Nanobody mutations against a CopG family transcriptional regulator

The target was a CopG family transcriptional regulator from Deinococcus.

Target sequence, possibly a single domain: MTQVKFGRHLHEKPPFEINDLTFSGLPLSLAEERRLATSGEGETEADLMNAVLDALAEVLNARAQGRHVDAGWLTENLAPADVEGILDYLRTGTAS

Starting nanobody, numbered sequentially: QVQLQESGGGLVQPGGSLRLSCAASGSIRSLKIEGWYRQTPGNQRELVATINFFDRTKYADSLKGRFTISRENAENTVYLQMNSLKPEDTAIYYCKYSSMTDGWTFDPYWGQGTQVTVSS

All structures and binding effects here are computed estimates that experiments would have to confirm.

Following Phe53→Met/Phe54→Pro/Lys58→Thr, the target was predicted to be bound far more weakly than by the parent sequence, and no reliable pose emerged. In the binder's CDR2, both phenylalanines had rested on target Val52, with Phe54 also reaching target Leu36 and Leu87. Binder Lys58 had paired with target Glu43. Losing both rings and a positive charge probably removed too much support.

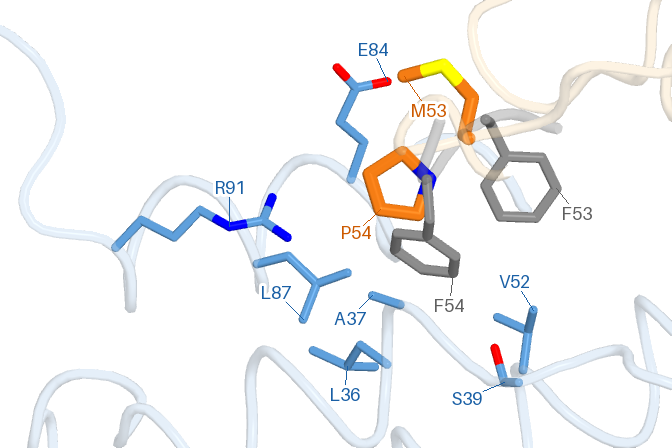
Phe54→Pro and Phe53→Met overlaid on the earlier pose near target Leu36, Val52 and Leu87, with old side chains gray, new ones orange and target residues blue. Dashes in these pictures mark polar contacts in a single prediction; the text follows the consensus of the predictions, so the two can differ.

The short version for Leu31→Thr/Phe54→Val/Phe106→Trp was likely worse binding. The original residues, one from each CDR, had touched target Pro80, the Leu36/Val52/Leu87 patch and Glu45/Met49, respectively. Threonine and valine may have been too short, or tryptophan too bulky, but the candidate could not be placed reliably enough to tell.

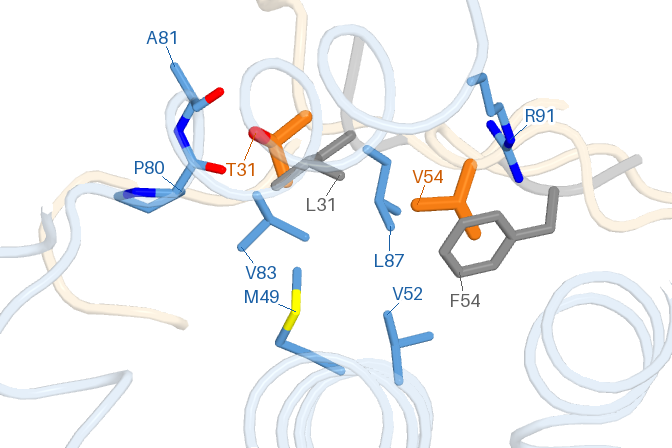
Phe54→Val and Leu31→Thr with target Val52, Pro80 and Leu87.

Predicted binding strength for Lys96→Phe/Ser98→Glu/Asp102→Phe seemed far lower than for the parent sequence, with no dependable pose. In CDR3, binder Lys96 had formed a salt bridge and Ser98 a hydrogen bond to target Glu45, while binder Asp102 only grazed target Pro80. Removing both partners of that glutamate and setting another negative charge beside it plausibly caused the loss.

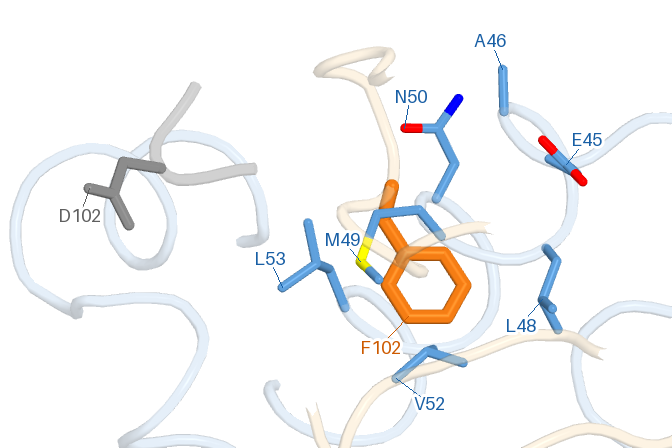
Asp102→Phe overlaid on the earlier pose, with target Glu45, Met49 and Leu53.

Were the binder to take on Arg56→Val/Asp102→Glu/Gly103→Asp, the expected result would be an improvement in binding. In CDR2, Val56 kept the arginine's contact with target Ala37 but gave up its salt bridge to target Glu41, and binder Lys58 lost its own to target Glu43. Binder Glu102 merely brushed target Ala79 and Pro80, and position 103 still made no lasting contact. These contacts did not explain the gain. The candidate became the parent sequence.

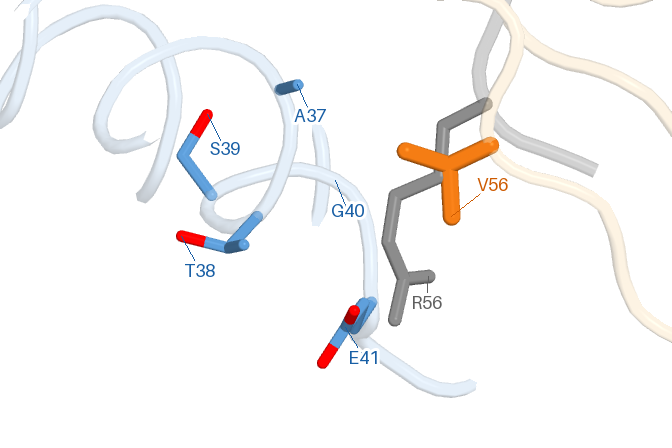
Arg56→Val beside target Ala37, Gly40 and Glu41.

The Thr101→Trp/Phe106→Gly candidate showed greatly reduced predicted binding and no trustworthy pose. Binder Thr101 had lain at the edge of target Pro80, and binder Phe106 against target Glu45. Glycine removed that ring and may have loosened CDR3, while tryptophan may have crowded the edge of the site.

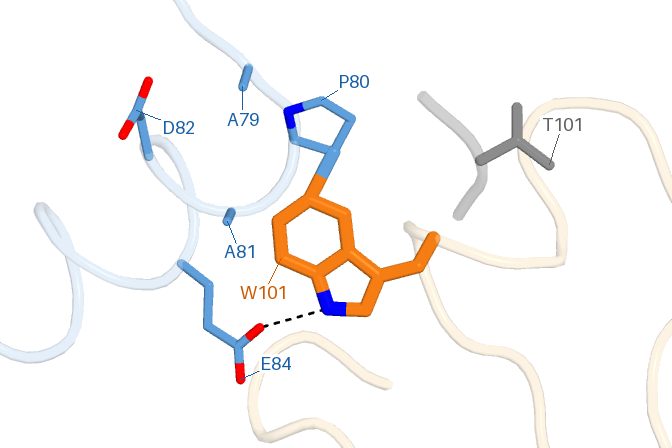
Thr101→Trp near target Ala79, Pro80 and Ala81.

Computed affinity after Arg29→Gly/Ser30→Ala/Glu34→Met was improved. In CDR1, Ala30 traded the serine's hydrogen bond to target Glu84 for nonpolar contact with target Pro80 and Ala81. Binder Leu31 gained contact with target Met49 and Glu84, including a hydrogen bond from its own backbone to the glutamate, although binder Phe54 left target Ala37. Gly29 lost the arginine's faint contacts, and position 34 stayed clear of the target. A closer fit of CDR1 was the likely benefit, and all three mutations entered the parent sequence.

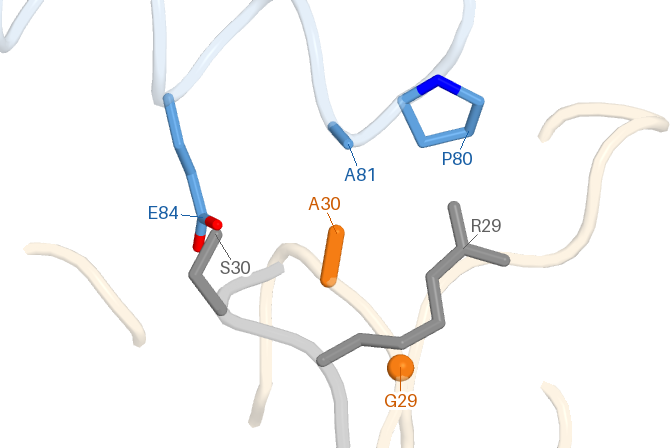
Ser30→Ala and Arg29→Gly near target Pro80, Ala81 and Glu84, with the old binder overlaid on the new pose.

Following Ser98→Lys/Thr101→Asp/Trp104→Phe, the target was expected to be bound much less well, and the pose was unresolved. Binder Trp104 had lain among target Met49, Leu53, Thr75, Leu78, Ala79, Pro80 and Val83, hydrogen bonding to the Thr75 backbone. Phenylalanine is smaller and lacks the indole NH. The candidate also replaced binder Ser98, a partner of target Glu45, and put a charge near target Pro80, so the cause remained uncertain.

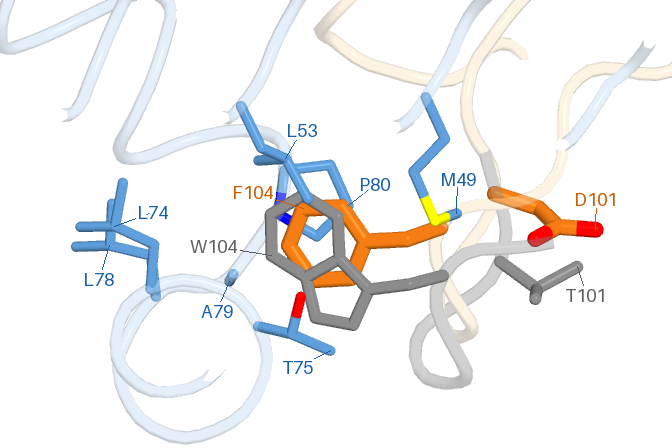
Trp104→Phe and Thr101→Asp with target Met49, Leu53, Thr75 and Pro80.

For Ser98→Lys/Phe106→Met, the short version was likely much worse binding, without a credible pose. Lysine might seem a natural partner for target Glu45, but binder Lys96 already filled that role, and a second long cation may not have fitted where serine had. Methionine also replaced the flat ring lying against target Glu45 and Met49 with a flexible chain.

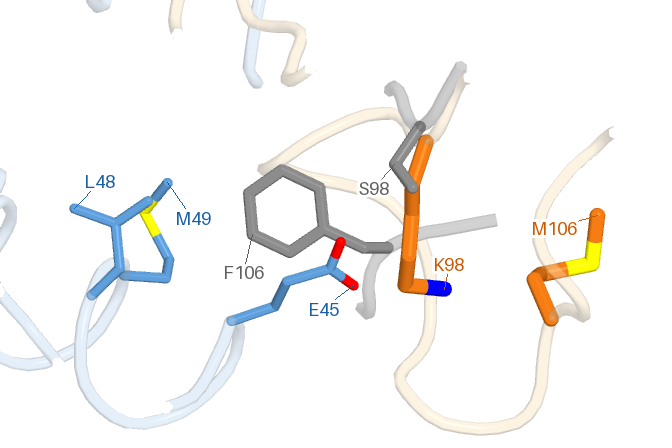
Phe106→Met and Ser98→Lys overlaid on the earlier pose beside target Glu45, Leu48 and Met49.

Modelled binding strength for Asn52→Leu/Phe53→Leu seemed lower than for the parent sequence. Binder Leu52 touched target Leu48 but could not replace the asparagine's hydrogen bond to the target Gly40 backbone. Binder Leu53 left the phenylalanine's place on target Leu48, Met49 and Val52 and only skimmed Glu84 and Leu87. Binder Phe54 moved from target Val52 toward Leu28 and Arg91, and binder Ile33 and Val56 also lost contacts, suggesting that CDR2 had slipped.

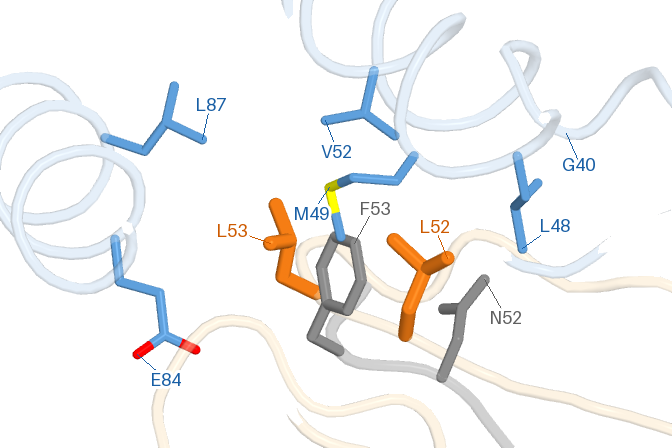
Phe53→Leu and Asn52→Leu with target Gly40, Leu48, Val52 and Glu84.

Adopting Val56→Leu/Trp104→Tyr/Phe106→Val would be expected to bring a large loss of binding. Binder Val56 had by then settled against target Ala37, Gly40 and Glu41, where leucine may have been too long. The other mutations shrank the CDR3 aromatics on target Met49. With no reliable pose, these effects could not be separated.

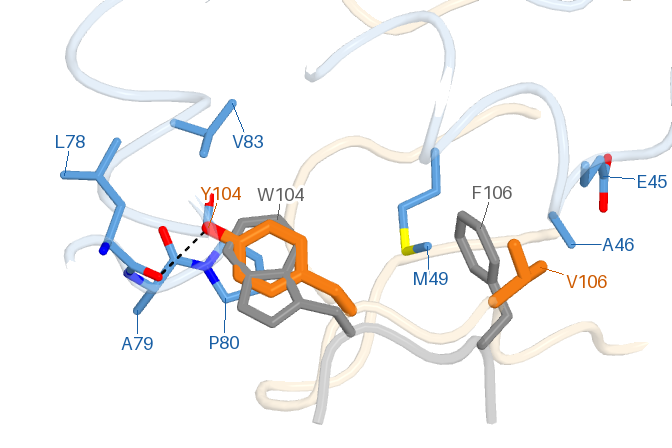
Trp104→Tyr and Phe106→Val near target Glu45, Met49, Pro80 and Val83.

The Phe54→Ile/Val56→Tyr/Trp104→Tyr candidate showed sharply reduced binding in the prediction. Binder Tyr104 still reached target Met49, Leu53, Thr75 and Pro80, but it lost the tryptophan's packing against Leu78, Ala79 and Val83, and its hydrogen bond went to the Leu78 backbone instead of Thr75. Tyrosine apparently filled this site less completely. In CDR2, Ile54 made only glancing contacts, Tyr56 lost target Ala37, and Asn52 lost its bond to target Gly40.

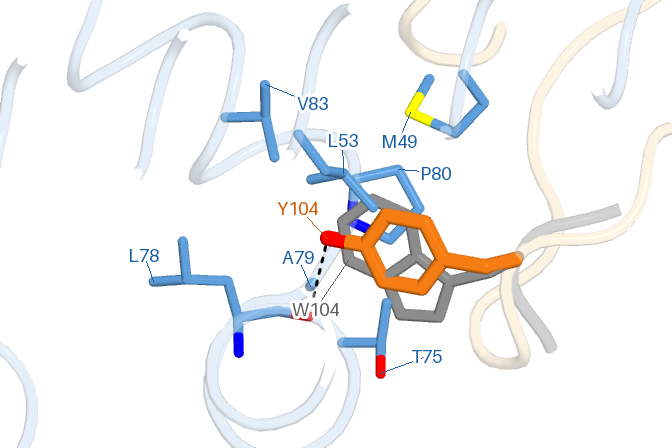
Trp104→Tyr among target Met49, Leu53, Thr75, Leu78 and Pro80.

After Phe53→Ile/Glu102→Asp/Phe106→Leu, predicted affinity was reduced. Binder Ile53 abandoned target Leu48, Met49 and Val52 for Glu84, a poor match for a nonpolar side chain. Binder Leu106 kept target Glu45 but lost Met49, while Asp102 remained peripheral. Binder Trp104 gained a hydrogen bond to the target Leu78 backbone, but binder Asn52 lost its bond to target Gly40.

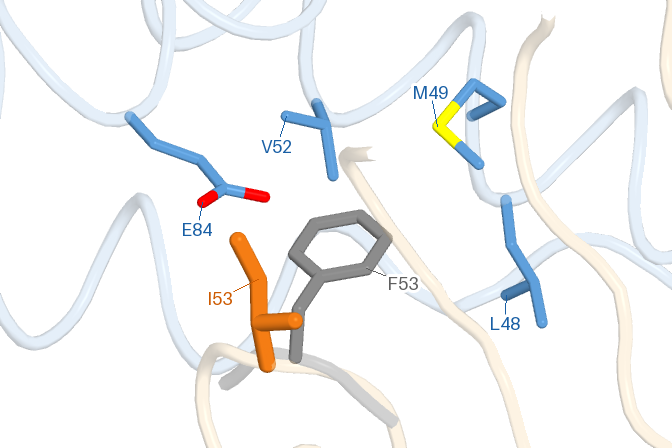
Phe53→Ile with target Leu48, Met49, Val52 and Glu84.

Following Ser98→Asn/Trp104→Tyr, the target was predicted to be bound far more weakly, and no clear pose was found. Asparagine can donate a hydrogen bond as serine did to target Glu45, but it needs more room and a different geometry. Tyrosine again stood in for the broad indole between target Met49 and Pro80. Either change could have unsettled CDR3.

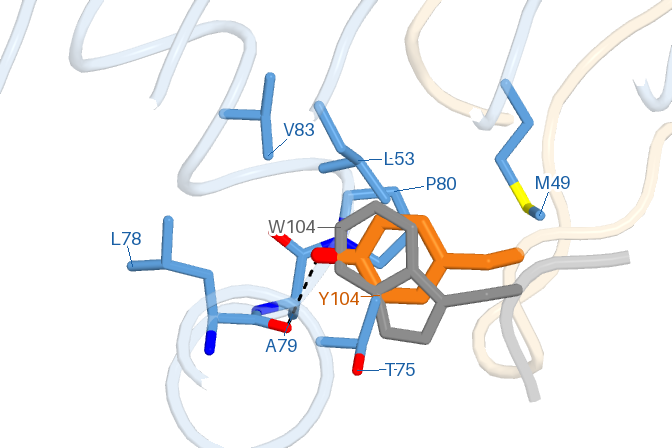
Trp104→Tyr beside target Met49, Thr75, Pro80 and Val83.

In short, Ile33→Val/Phe106→Leu likely meant worse binding. Just one carbon smaller, Val33 in CDR1 no longer held the isoleucine's contacts with target Glu45 and Leu48. Binder Leu106 again missed target Met49, binder Phe53 lost target Leu48, and the binder's bond to target Gly40 disappeared. Despite a new bond from binder Trp104 to the target Leu78 backbone, thinner coverage of the Glu45 helix probably cost binding.

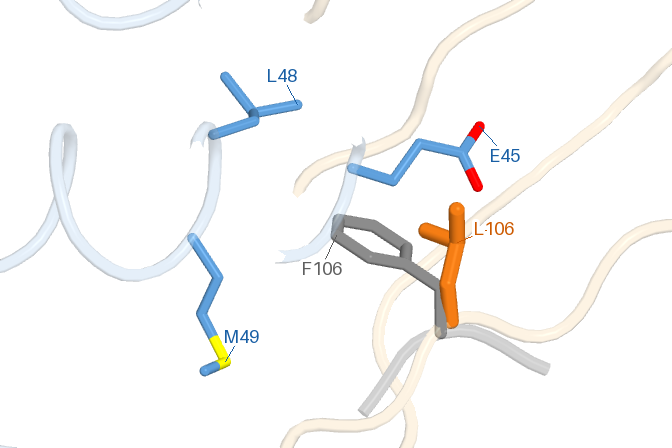
Phe106→Leu next to target Glu45, Leu48 and Met49.

Computed binding strength for Phe53→Val/Phe106→Tyr seemed below that of the parent sequence. Binder Tyr106 preserved the ring's contacts with target Glu45 and Met49. Binder Val53, however, left the nonpolar patch and only brushed target Glu84, while its neighbors Asn52 and Phe54 lost target Gly40 and Leu36, respectively. This pointed to position 53 as the more likely cause.

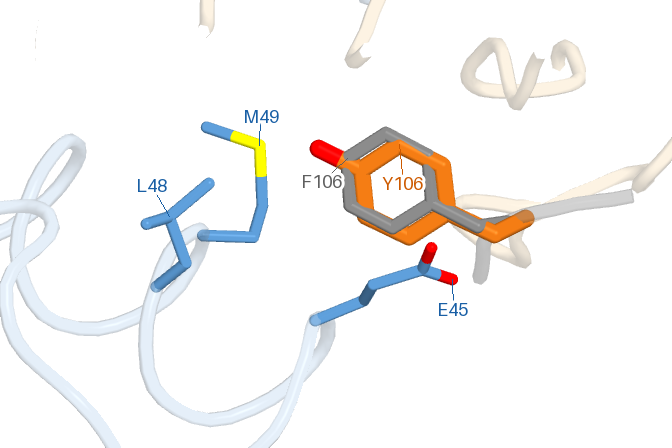
Phe106→Tyr against target Glu45, Leu48 and Met49.

Were the binder to acquire Ala30→Met/Phe106→Lys, the predicted result would be a severe loss of binding, with no settled pose. Binder Ala30 had sat against target Pro80 and Ala81, perhaps leaving little room for methionine. Lysine offered a charge complementary to target Glu45 but removed the ring that had covered both it and Met49.

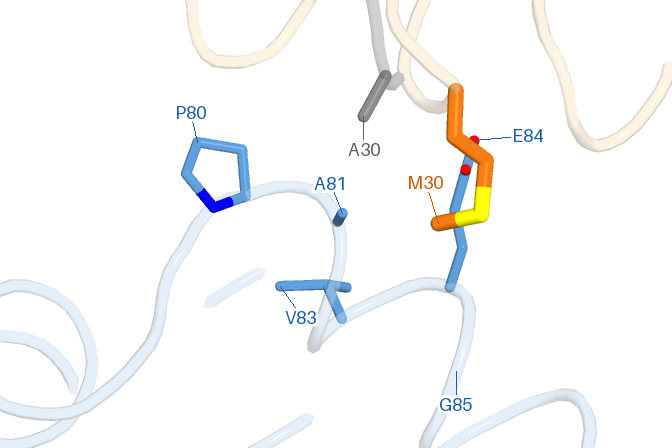
Ala30→Met overlaid on the earlier pose near target Pro80, Ala81 and Glu84.

The Phe54→Leu/Phe106→Tyr candidate showed improved predicted binding. Binder Leu54 replaced firm packing on target Leu36, Val52 and Leu87 with light touches on those residues and on Ser39, Gly40 and Arg91. Binder Tyr106 kept target Glu45 but not Met49, and binder Phe53 lost target Leu48. The contacts did not account for the gain, though the different outcome with Phe53→Val/Phe106→Tyr suggested that the CDR2 residues mattered. This became the parent sequence.

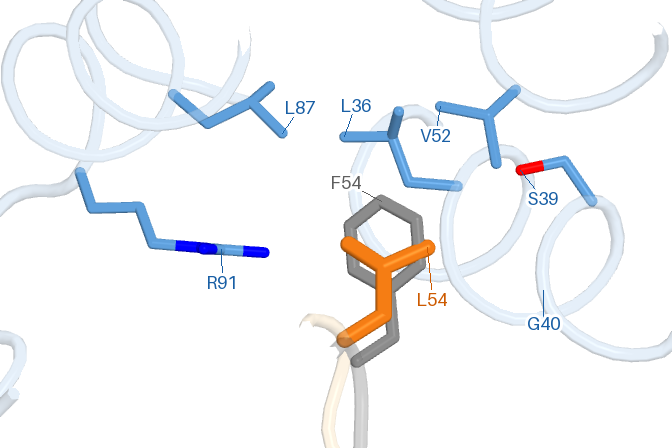
Phe54→Leu among target Leu36, Val52, Leu87 and Arg91.

Expected affinity after Leu31→Gln/Ile33→Tyr/Tyr106→Gln was greatly reduced, and the pose was uncertain. Binder Leu31 had contacted target Met49, Pro80, Val83 and Glu84, a largely nonpolar surface ill suited to glutamine. Tyrosine may have been too large for the isoleucine's place on target Glu45 and Leu48, and Gln106 removed the ring from target Glu45.

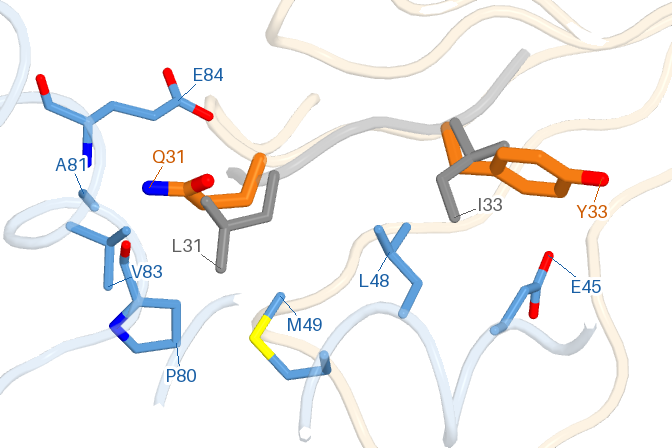
Leu31→Gln and Ile33→Tyr overlaid on the earlier pose with target Glu45, Leu48, Met49 and Pro80.

The best design overall combined Arg29→Gly/Ser30→Ala/Glu34→Met/Phe54→Leu/Arg56→Val/Asp102→Glu/Gly103→Asp/Phe106→Tyr. It was predicted to bind far better than the starting nanobody, with moderate confidence in the interface.

Final sequence: QVQLQESGGGLVQPGGSLRLSCAASGSIGALKIMGWYRQTPGNQRELVATINFLDVTKYADSLKGRFTISRENAENTVYLQMNSLKPEDTAIYYCKYSSMTEDWTYDPYWGQGTQVTVSS

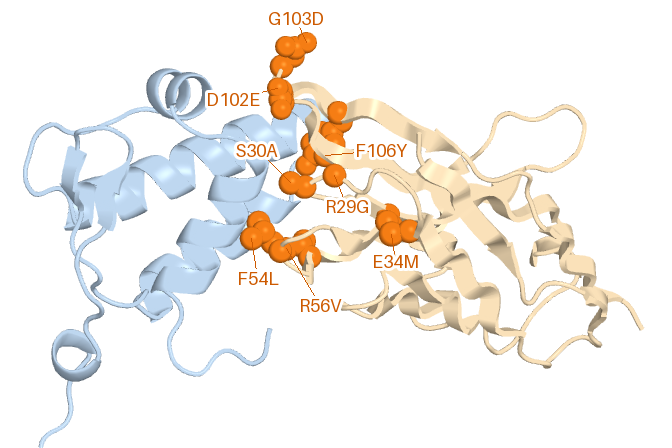
The whole final complex, with the target pale blue, the binder pale orange and side chains that differ from the start as orange spheres.

No mutation was tested alone, so the preferences at individual positions remain inferences. The predictions favored nonpolar coverage of the target helices around Met49 and Pro80, with polar partners for Glu45. In CDR3, that meant the large indole of Trp104 beside Met100, Lys96 and a small Ser98 facing target Glu45, and phenylalanine or tyrosine at 106. In CDR1, they favored a small Ala30 and aliphatic Leu31 and Ile33. In CDR2, they favored Asn52 and Lys58 bonding to the target backbone, an aromatic Phe53 on target Met49 and Val52, leucine or phenylalanine at 54, and a compact Val56. Salt bridges to target Glu41 and Glu43 appeared dispensable. The predictions argued against shrinking binder Trp104, Phe53 or Ile33, enlarging Ser98, making Leu31 polar, or removing the ring at 106.